# Nanobody variants against a DUF2007 domain-containing protein

The target is a DUF2007 domain-containing protein from Bacteroidales.

Target sequence: MDELVTLKSADFEANLAIAKSFLIDNGIDCVVNGEYLTVYTAGLGTARLQVRSEDYRRAAELLIEGGFAKREDFDFEKYQ

Starting nanobody (VHH), numbered sequentially: EVQLVESGGGLVQPGRSLTLSCAASGSLSDAYFYGWYRQAPGKQRELVAAIRRRIIYYADSVKGRFTISRDNAKNSIYLQMNSLRPEDTALYYCARFDAEGGSVDYWGQGTQVTVSS

All structures and mutation effects described here are computed, not measured in an experiment.

## The CDR1 and CDR2 face

Round 1 makes Y57D in the binder's CDR2, and predicted affinity falls relative to the starting design, which is the first incumbent. Y57 lies against target A17, I18 and S21, all helical residues, whereas the aspartate variant cannot be placed reliably. A short, charged side chain probably fails to cover this largely nonpolar patch as the ring does. Y57 stays.

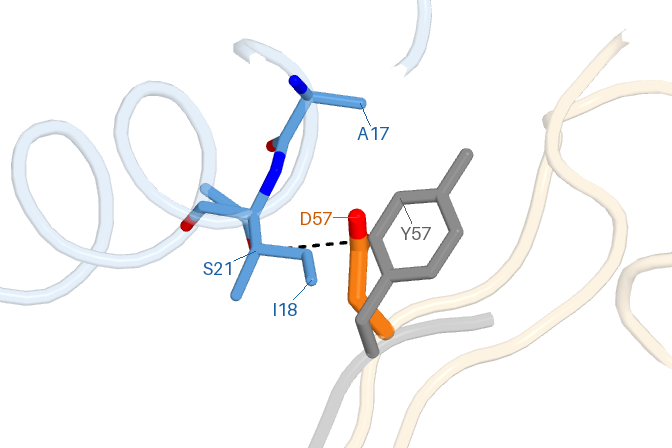
Y57D beside target A17, I18 and S21, with the old side chain gray, the new one orange and target residues blue. Each close-up shows one of several predicted models, with close polar atoms joined by dashes; the text goes by what most predictions agree on, which may be fewer bonds.

Round 2 combines F33K+I55L+E100K, one mutation in each CDR, and the modelled interaction gets weaker. In the incumbent, F33 rests on target I18 and F68, and I55 on target F22 and F68. Binder E100 also meets F68, and its backbone hydrogen-bonds to target K8. The variant has no dependable binding mode and is dropped. Lysine at 33 may suit its nonpolar surroundings poorly, but the three effects cannot be separated.

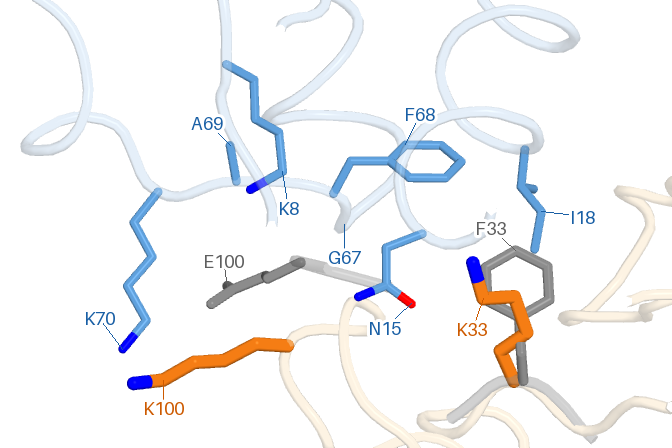
E100K and F33K laid onto the earlier design's pose, near target K8, I18, F68 and K70.

In round 3, F33N alone lowers predicted affinity. The CDR1 phenylalanine spans target I18 in a helix and F68 in a loop, and with asparagine in its place the complex becomes uncertain. A small polar amide is likely a poor substitute for a ring between hydrophobic side chains, and F33 is retained.

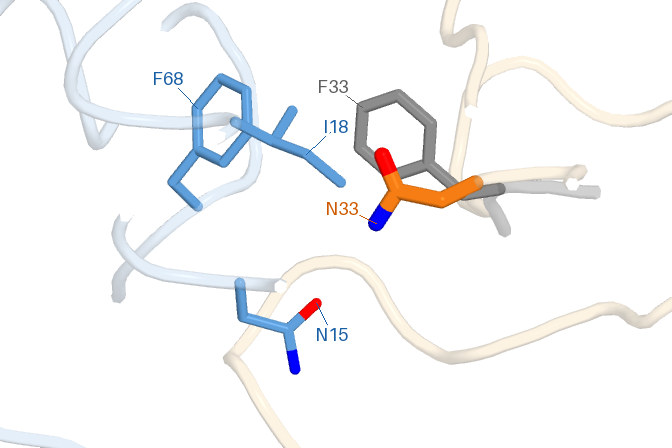
F33N with target N15, I18 and F68.

Round 4 tries I55V in CDR2, which weakens the modelled interaction. Isoleucine reaches target F22 and F68, while the valine's contacts cannot be assigned with confidence. Valine is also branched and nonpolar but one carbon smaller, so the result suggests that reach matters here as well as hydrophobicity. The incumbent stands.

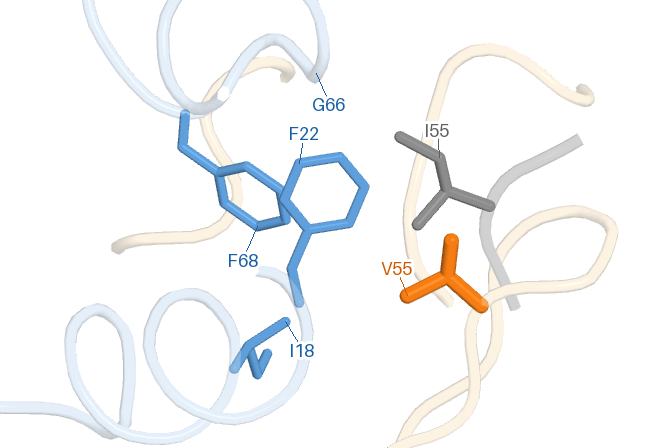
I55V near target I18, F22, G66 and F68.

With F33R+I55L+G102N in round 5, predicted affinity falls. The mutations replace two residues that lean on target F68, along with a CDR3 glycine whose backbone hydrogen-bonds to target N15. No trustworthy arrangement emerges, and the set is discarded. Charge at binder position 33 is again a plausible cause, though either of the other changes could contribute.

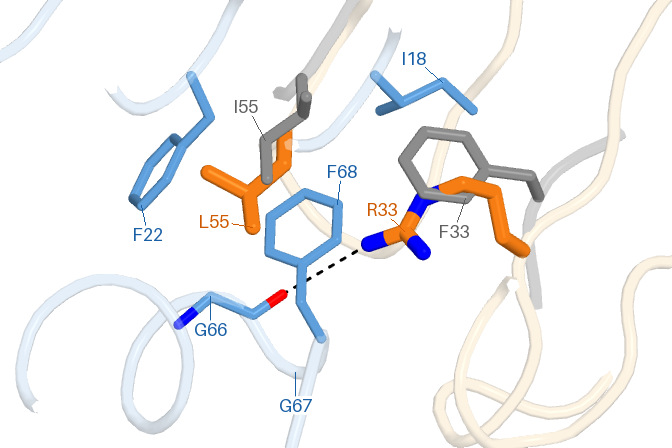
I55L and F33R among target I18, F22, G66, G67 and F68.

Round 6 introduces A50W in CDR2, and the modelled interaction becomes weaker. A50 only grazes target I18, which binder F33, Y57, F97 and framework L47 already surround. The tryptophan variant's placement is unclear, but so large a ring probably crowds that cluster. The starting design remains the incumbent.

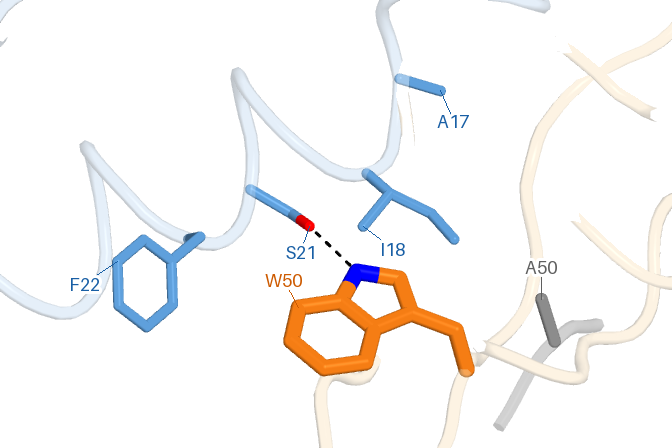
A50W facing target A17, I18, S21 and F22.

## The CDR3 loop

Round 7 makes G101S, and predicted affinity rises. The contacts do not explain why. The glycine's backbone hydrogen bond to target N15 gives way to a faint touch from serine, and binder E100 comes close to the like-charged target D73. Serine may restrict the loop's flexibility in a useful way, though that is conjecture. The G101S variant becomes the incumbent.

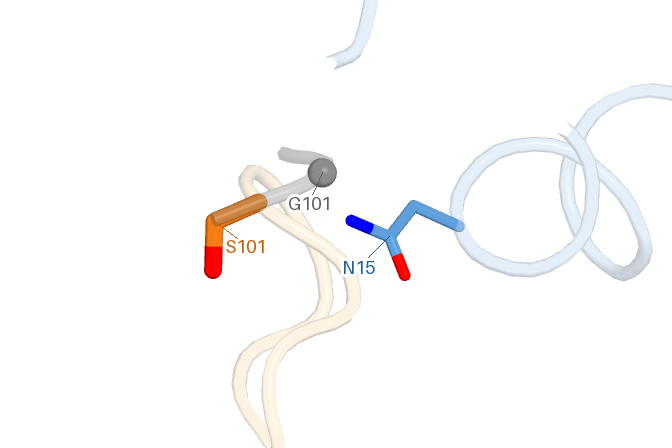
G101S next to target N15.

A99P, in round 8, leaves predicted affinity about where it was. In the current incumbent A99 just brushes target G67 and F68, and proline does the same, while binder E100 loses its packing on target A69. This part of CDR3 seems to accept a compact, rigid residue without profiting from it, and alanine is kept.

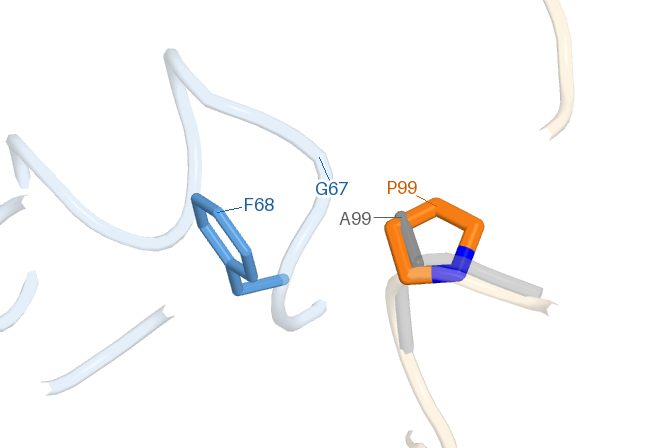
A99P beside target G67 and F68.

Round 9 tests A99F at the same position, and the modelled interaction weakens. Alanine's light contact with target G67 and F68 might suggest room to fill, yet the phenylalanine variant finds no convincing fit. The space beside the target loop is probably too tight for an aromatic ring. The mutation is not carried forward.

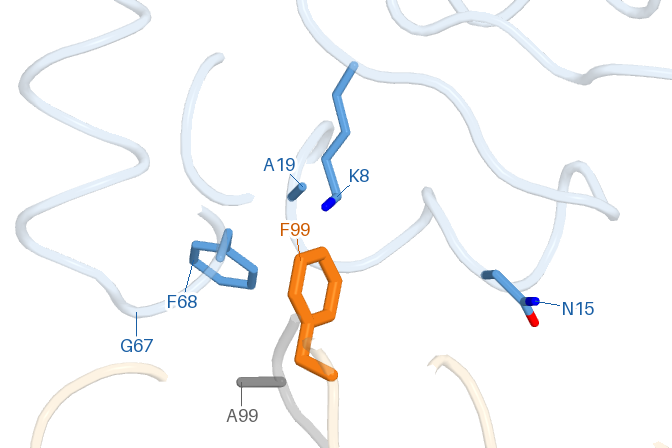
A99F laid onto the earlier design's pose, with target K8, N15, A19, G67 and F68.

Round 10 follows with A99I, and predicted affinity drops. The structure is too uncertain to show what replaces alanine's marginal contact with target G67 and F68. Since proline is tolerated and phenylalanine is not, a size limit is the simplest reading, with isoleucine already beyond it. A99 stays.

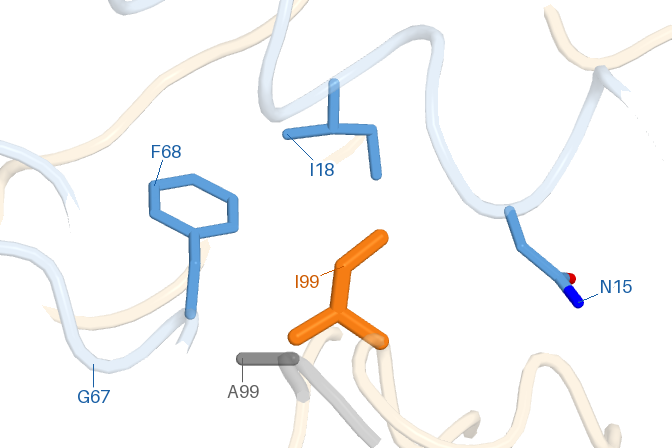
A99I near target N15, I18, G67 and F68.

Round 11 brings F33I+G102L+S103Y, and the modelled interaction gets much weaker. The binder gives up the CDR1 ring that covers target I18 and F68, and it gains bulk at two CDR3 positions that only skim target N15. Both lost packing and crowding are plausible, but there is no reliable structure and no way to apportion the loss. All three mutations are dropped.

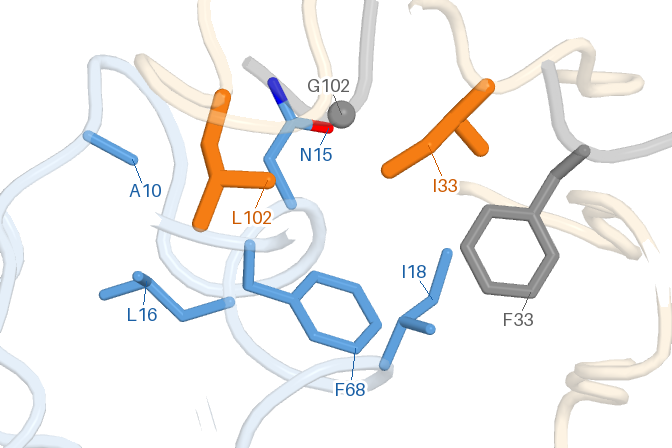
G102L and F33I with target A10, N15, L16, I18 and F68.

Under F97V+A99F+E100Y in round 12, predicted affinity falls steeply. In the incumbent, F97 sits on target I18. Binder E100 bonds through its backbone to target K8 and lies along target F68, A69 and K70. Tyrosine removes the negative charge near target D73, but any benefit is outweighed in a variant that cannot be positioned with confidence. A99F is unfavorable alone, and the other two mutations may add to the damage. The incumbent is unchanged.

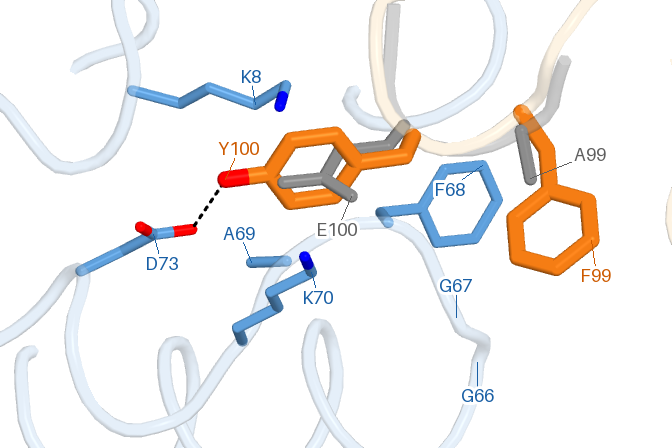
E100Y and A99F near target K8, F68, A69, K70 and D73.

## Around target I18 and N15

Round 13 combines I55Q+Y57F+F97I across CDR2 and CDR3, and the modelled interaction gets stronger. Q55 trades isoleucine's packing on target F22, G66 and F68 for a hydrogen bond to the G66 backbone. F57 covers target A17, I18 and S21 as tyrosine did, which suggests that the hydroxyl is dispensable, and I97 keeps the contact with target I18.

Elsewhere, binder S103 gains a hydrogen bond to target N15, and binder E100 moves away from target A69 and D73. This round alone cannot credit any one mutation. All three join G101S in the new incumbent.

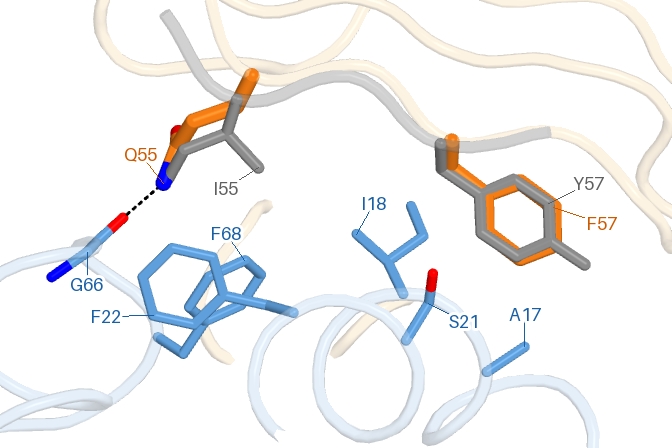
Y57F and I55Q with target A17, I18, S21, F22, G66 and F68.

In round 14, S101H in CDR3 sharply lowers predicted affinity. Serine lightly touches target N15, whereas histidine grazes target K8. The hydrogen bonds from binder Q55 to target G66 and from binder S103 to target N15 both disappear. Binder Y37 now bonds to N15, and binder A99 and E100 settle against target F68 and A69 respectively. The larger residue appears to shift the interface into a poorer arrangement despite these new contacts, and S101 is kept.

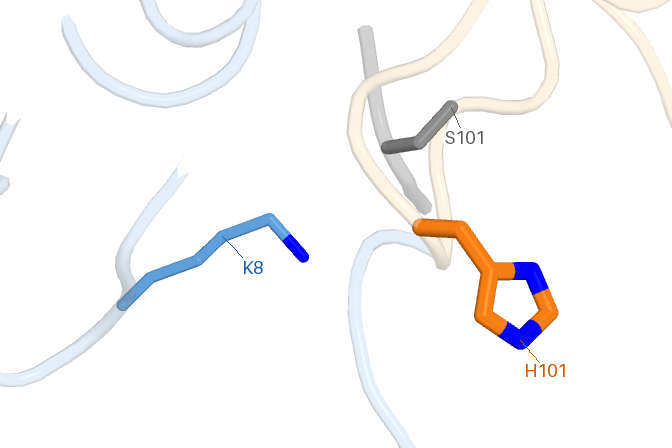
S101H beside target K8.

Round 15 makes A50S in CDR2, and the modelled interaction becomes far weaker. Alanine has only slight contact with target I18, and the serine variant yields no credible complex, so the contacts say little about the size of the loss. One possibility is that the hydroxyl is buried in the nonpolar cluster without a hydrogen-bond partner. Taken with A50W, this points to a position that needs to be both small and nonpolar. A50 stays.

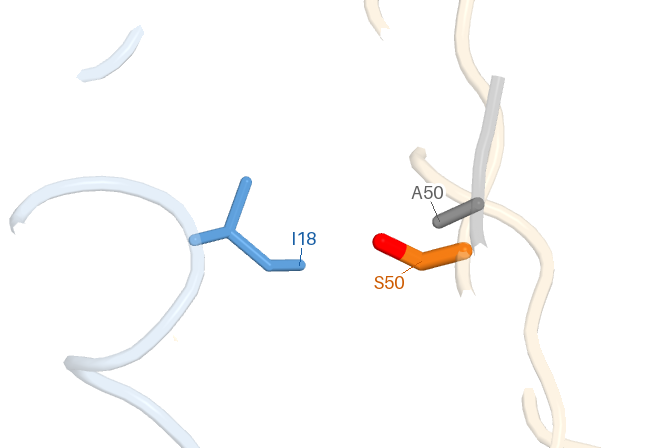
A50S next to target I18.

Round 16 places G102Y in CDR3, and predicted affinity plunges. The incumbent's glycine sits at the edge of contact with target N15, and where the tyrosine variant would bind is unresolved. The ring may have no room, or the loop may need a backbone shape that glycine adopts most easily. The mutation is rejected.

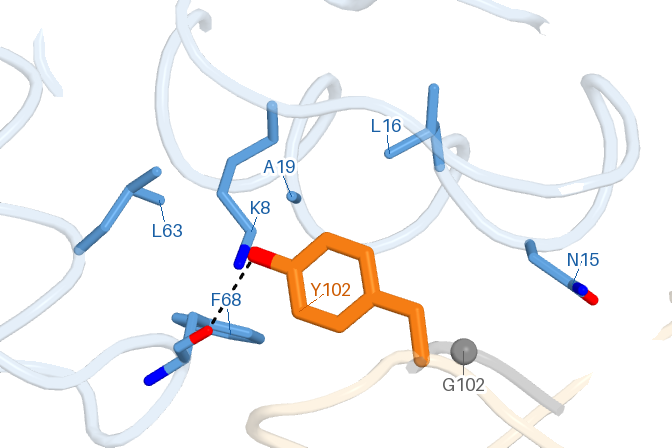
G102Y among target K8, N15, L16, A19, L63 and F68.

## The target's G66–F68 stretch and N15

With A99V in round 17, the modelled interaction is essentially unchanged. Valine presses against target G67 and F68, which alanine hardly reaches, but binder E100 again approaches the like charge of target D73. The extra packing and the repulsion may offset each other. Like proline, valine seems compact enough for this CDR3 site, but the incumbent keeps alanine.

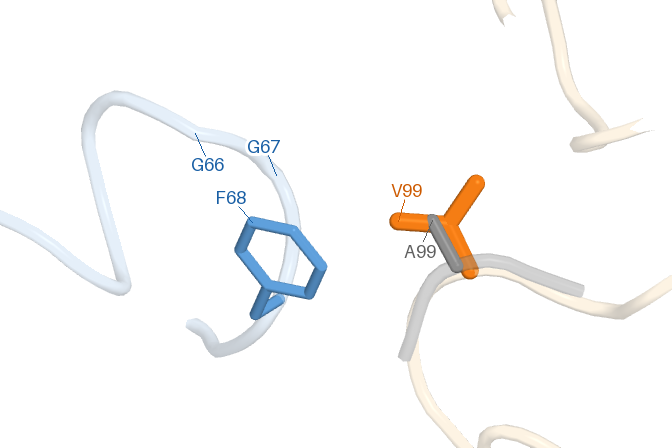
A99V alongside target G66, G67 and F68.

Round 18 applies Q55I, restoring the starting residue in CDR2, and predicted affinity rises. The hydrogen bond to the backbone of target G66 is lost, and packing on target F22, G66 and F68 returns. Nonpolar contact with these rings appears to be worth more than the polar bond. The result also implies that the gain in round 13 comes from Y57F, F97I or the pair, in spite of I55Q. This variant becomes the incumbent.

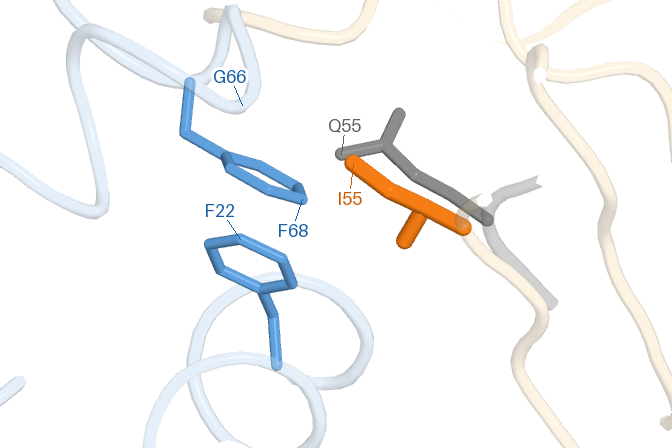
Q55I with target F22, G66 and F68.

Round 19 tries G102S in CDR3, and the modelled interaction weakens greatly. Locally the serine looks helpful: it packs against target N15 and hydrogen-bonds to its backbone, where glycine makes only glancing contact. However, binder I97 loses its hold on target I18. Even a small side chain at 102 seems to reshape the loop at the expense of hydrophobic packing, in keeping with the losses in every other variant that replaces this glycine. G102 is retained.

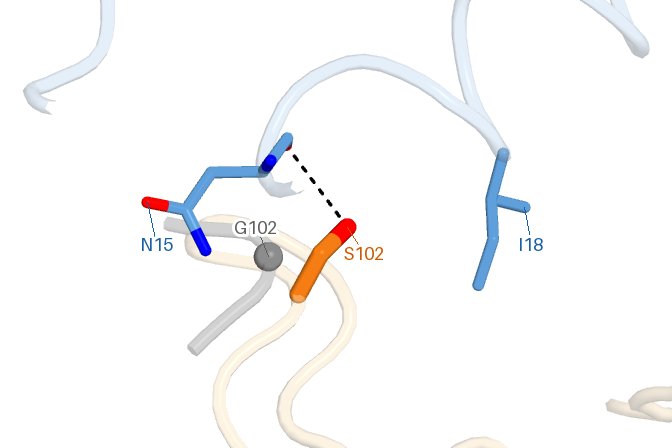
G102S near target N15 and I18.

## The whole interface

The best design overall is the incumbent from round 18, which differs from the start by Y57F+F97I+S at position 101, the last from G101S. Its predicted affinity is far higher than that of the starting design, and its interface is modelled with moderate confidence.

Final nanobody: EVQLVESGGGLVQPGRSLTLSCAASGSLSDAYFYGWYRQAPGKQRELVAAIRRRIIFYADSVKGRFTISRDNAKNSIYLQMNSLRPEDTALYYCARIDAESGSVDYWGQGTQVTVSS

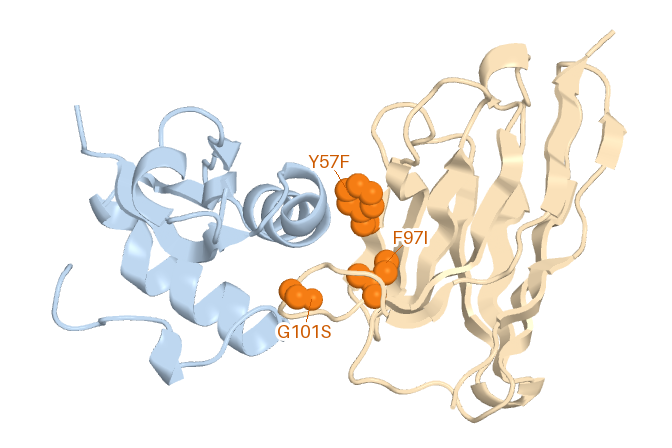
The final complex, with the target pale blue, the binder pale orange and side chains that differ from the start as orange spheres.

## What this target wants from a binder

The predictions favor a nonpolar surface fitted around target I18, F22 and F68. On the binder, that means phenylalanine at 33 to span I18 and F68, isoleucine at 55 to reach F22 and F68, and an aromatic ring at 57 over target A17, I18 and S21. Binder L47 and a hydrophobic residue at 97 complete the cover of I18. F57 and I97 are favored together, with their separate shares unknown.

The polar contacts in the final model involve backbone atoms. Binder R52 bonds to the backbone of target G66, although no round tests that position, and the backbone of binder E100 bonds to target K8. Small residues are preferred nearby in the binder: alanine at 50, serine at 101 and glycine at 102, with alanine, proline or valine acceptable at 99.

The predictions argue against asparagine at 33, aspartate at 57, a shorter or polar residue at 55, and added bulk or polarity at 50. They also disfavor isoleucine or phenylalanine at 99, histidine at 101 and replacing the glycine at 102. A light contact need not mean spare room, and in these models a new hydrogen bond is a poor trade for packing on the target's hydrophobic patch.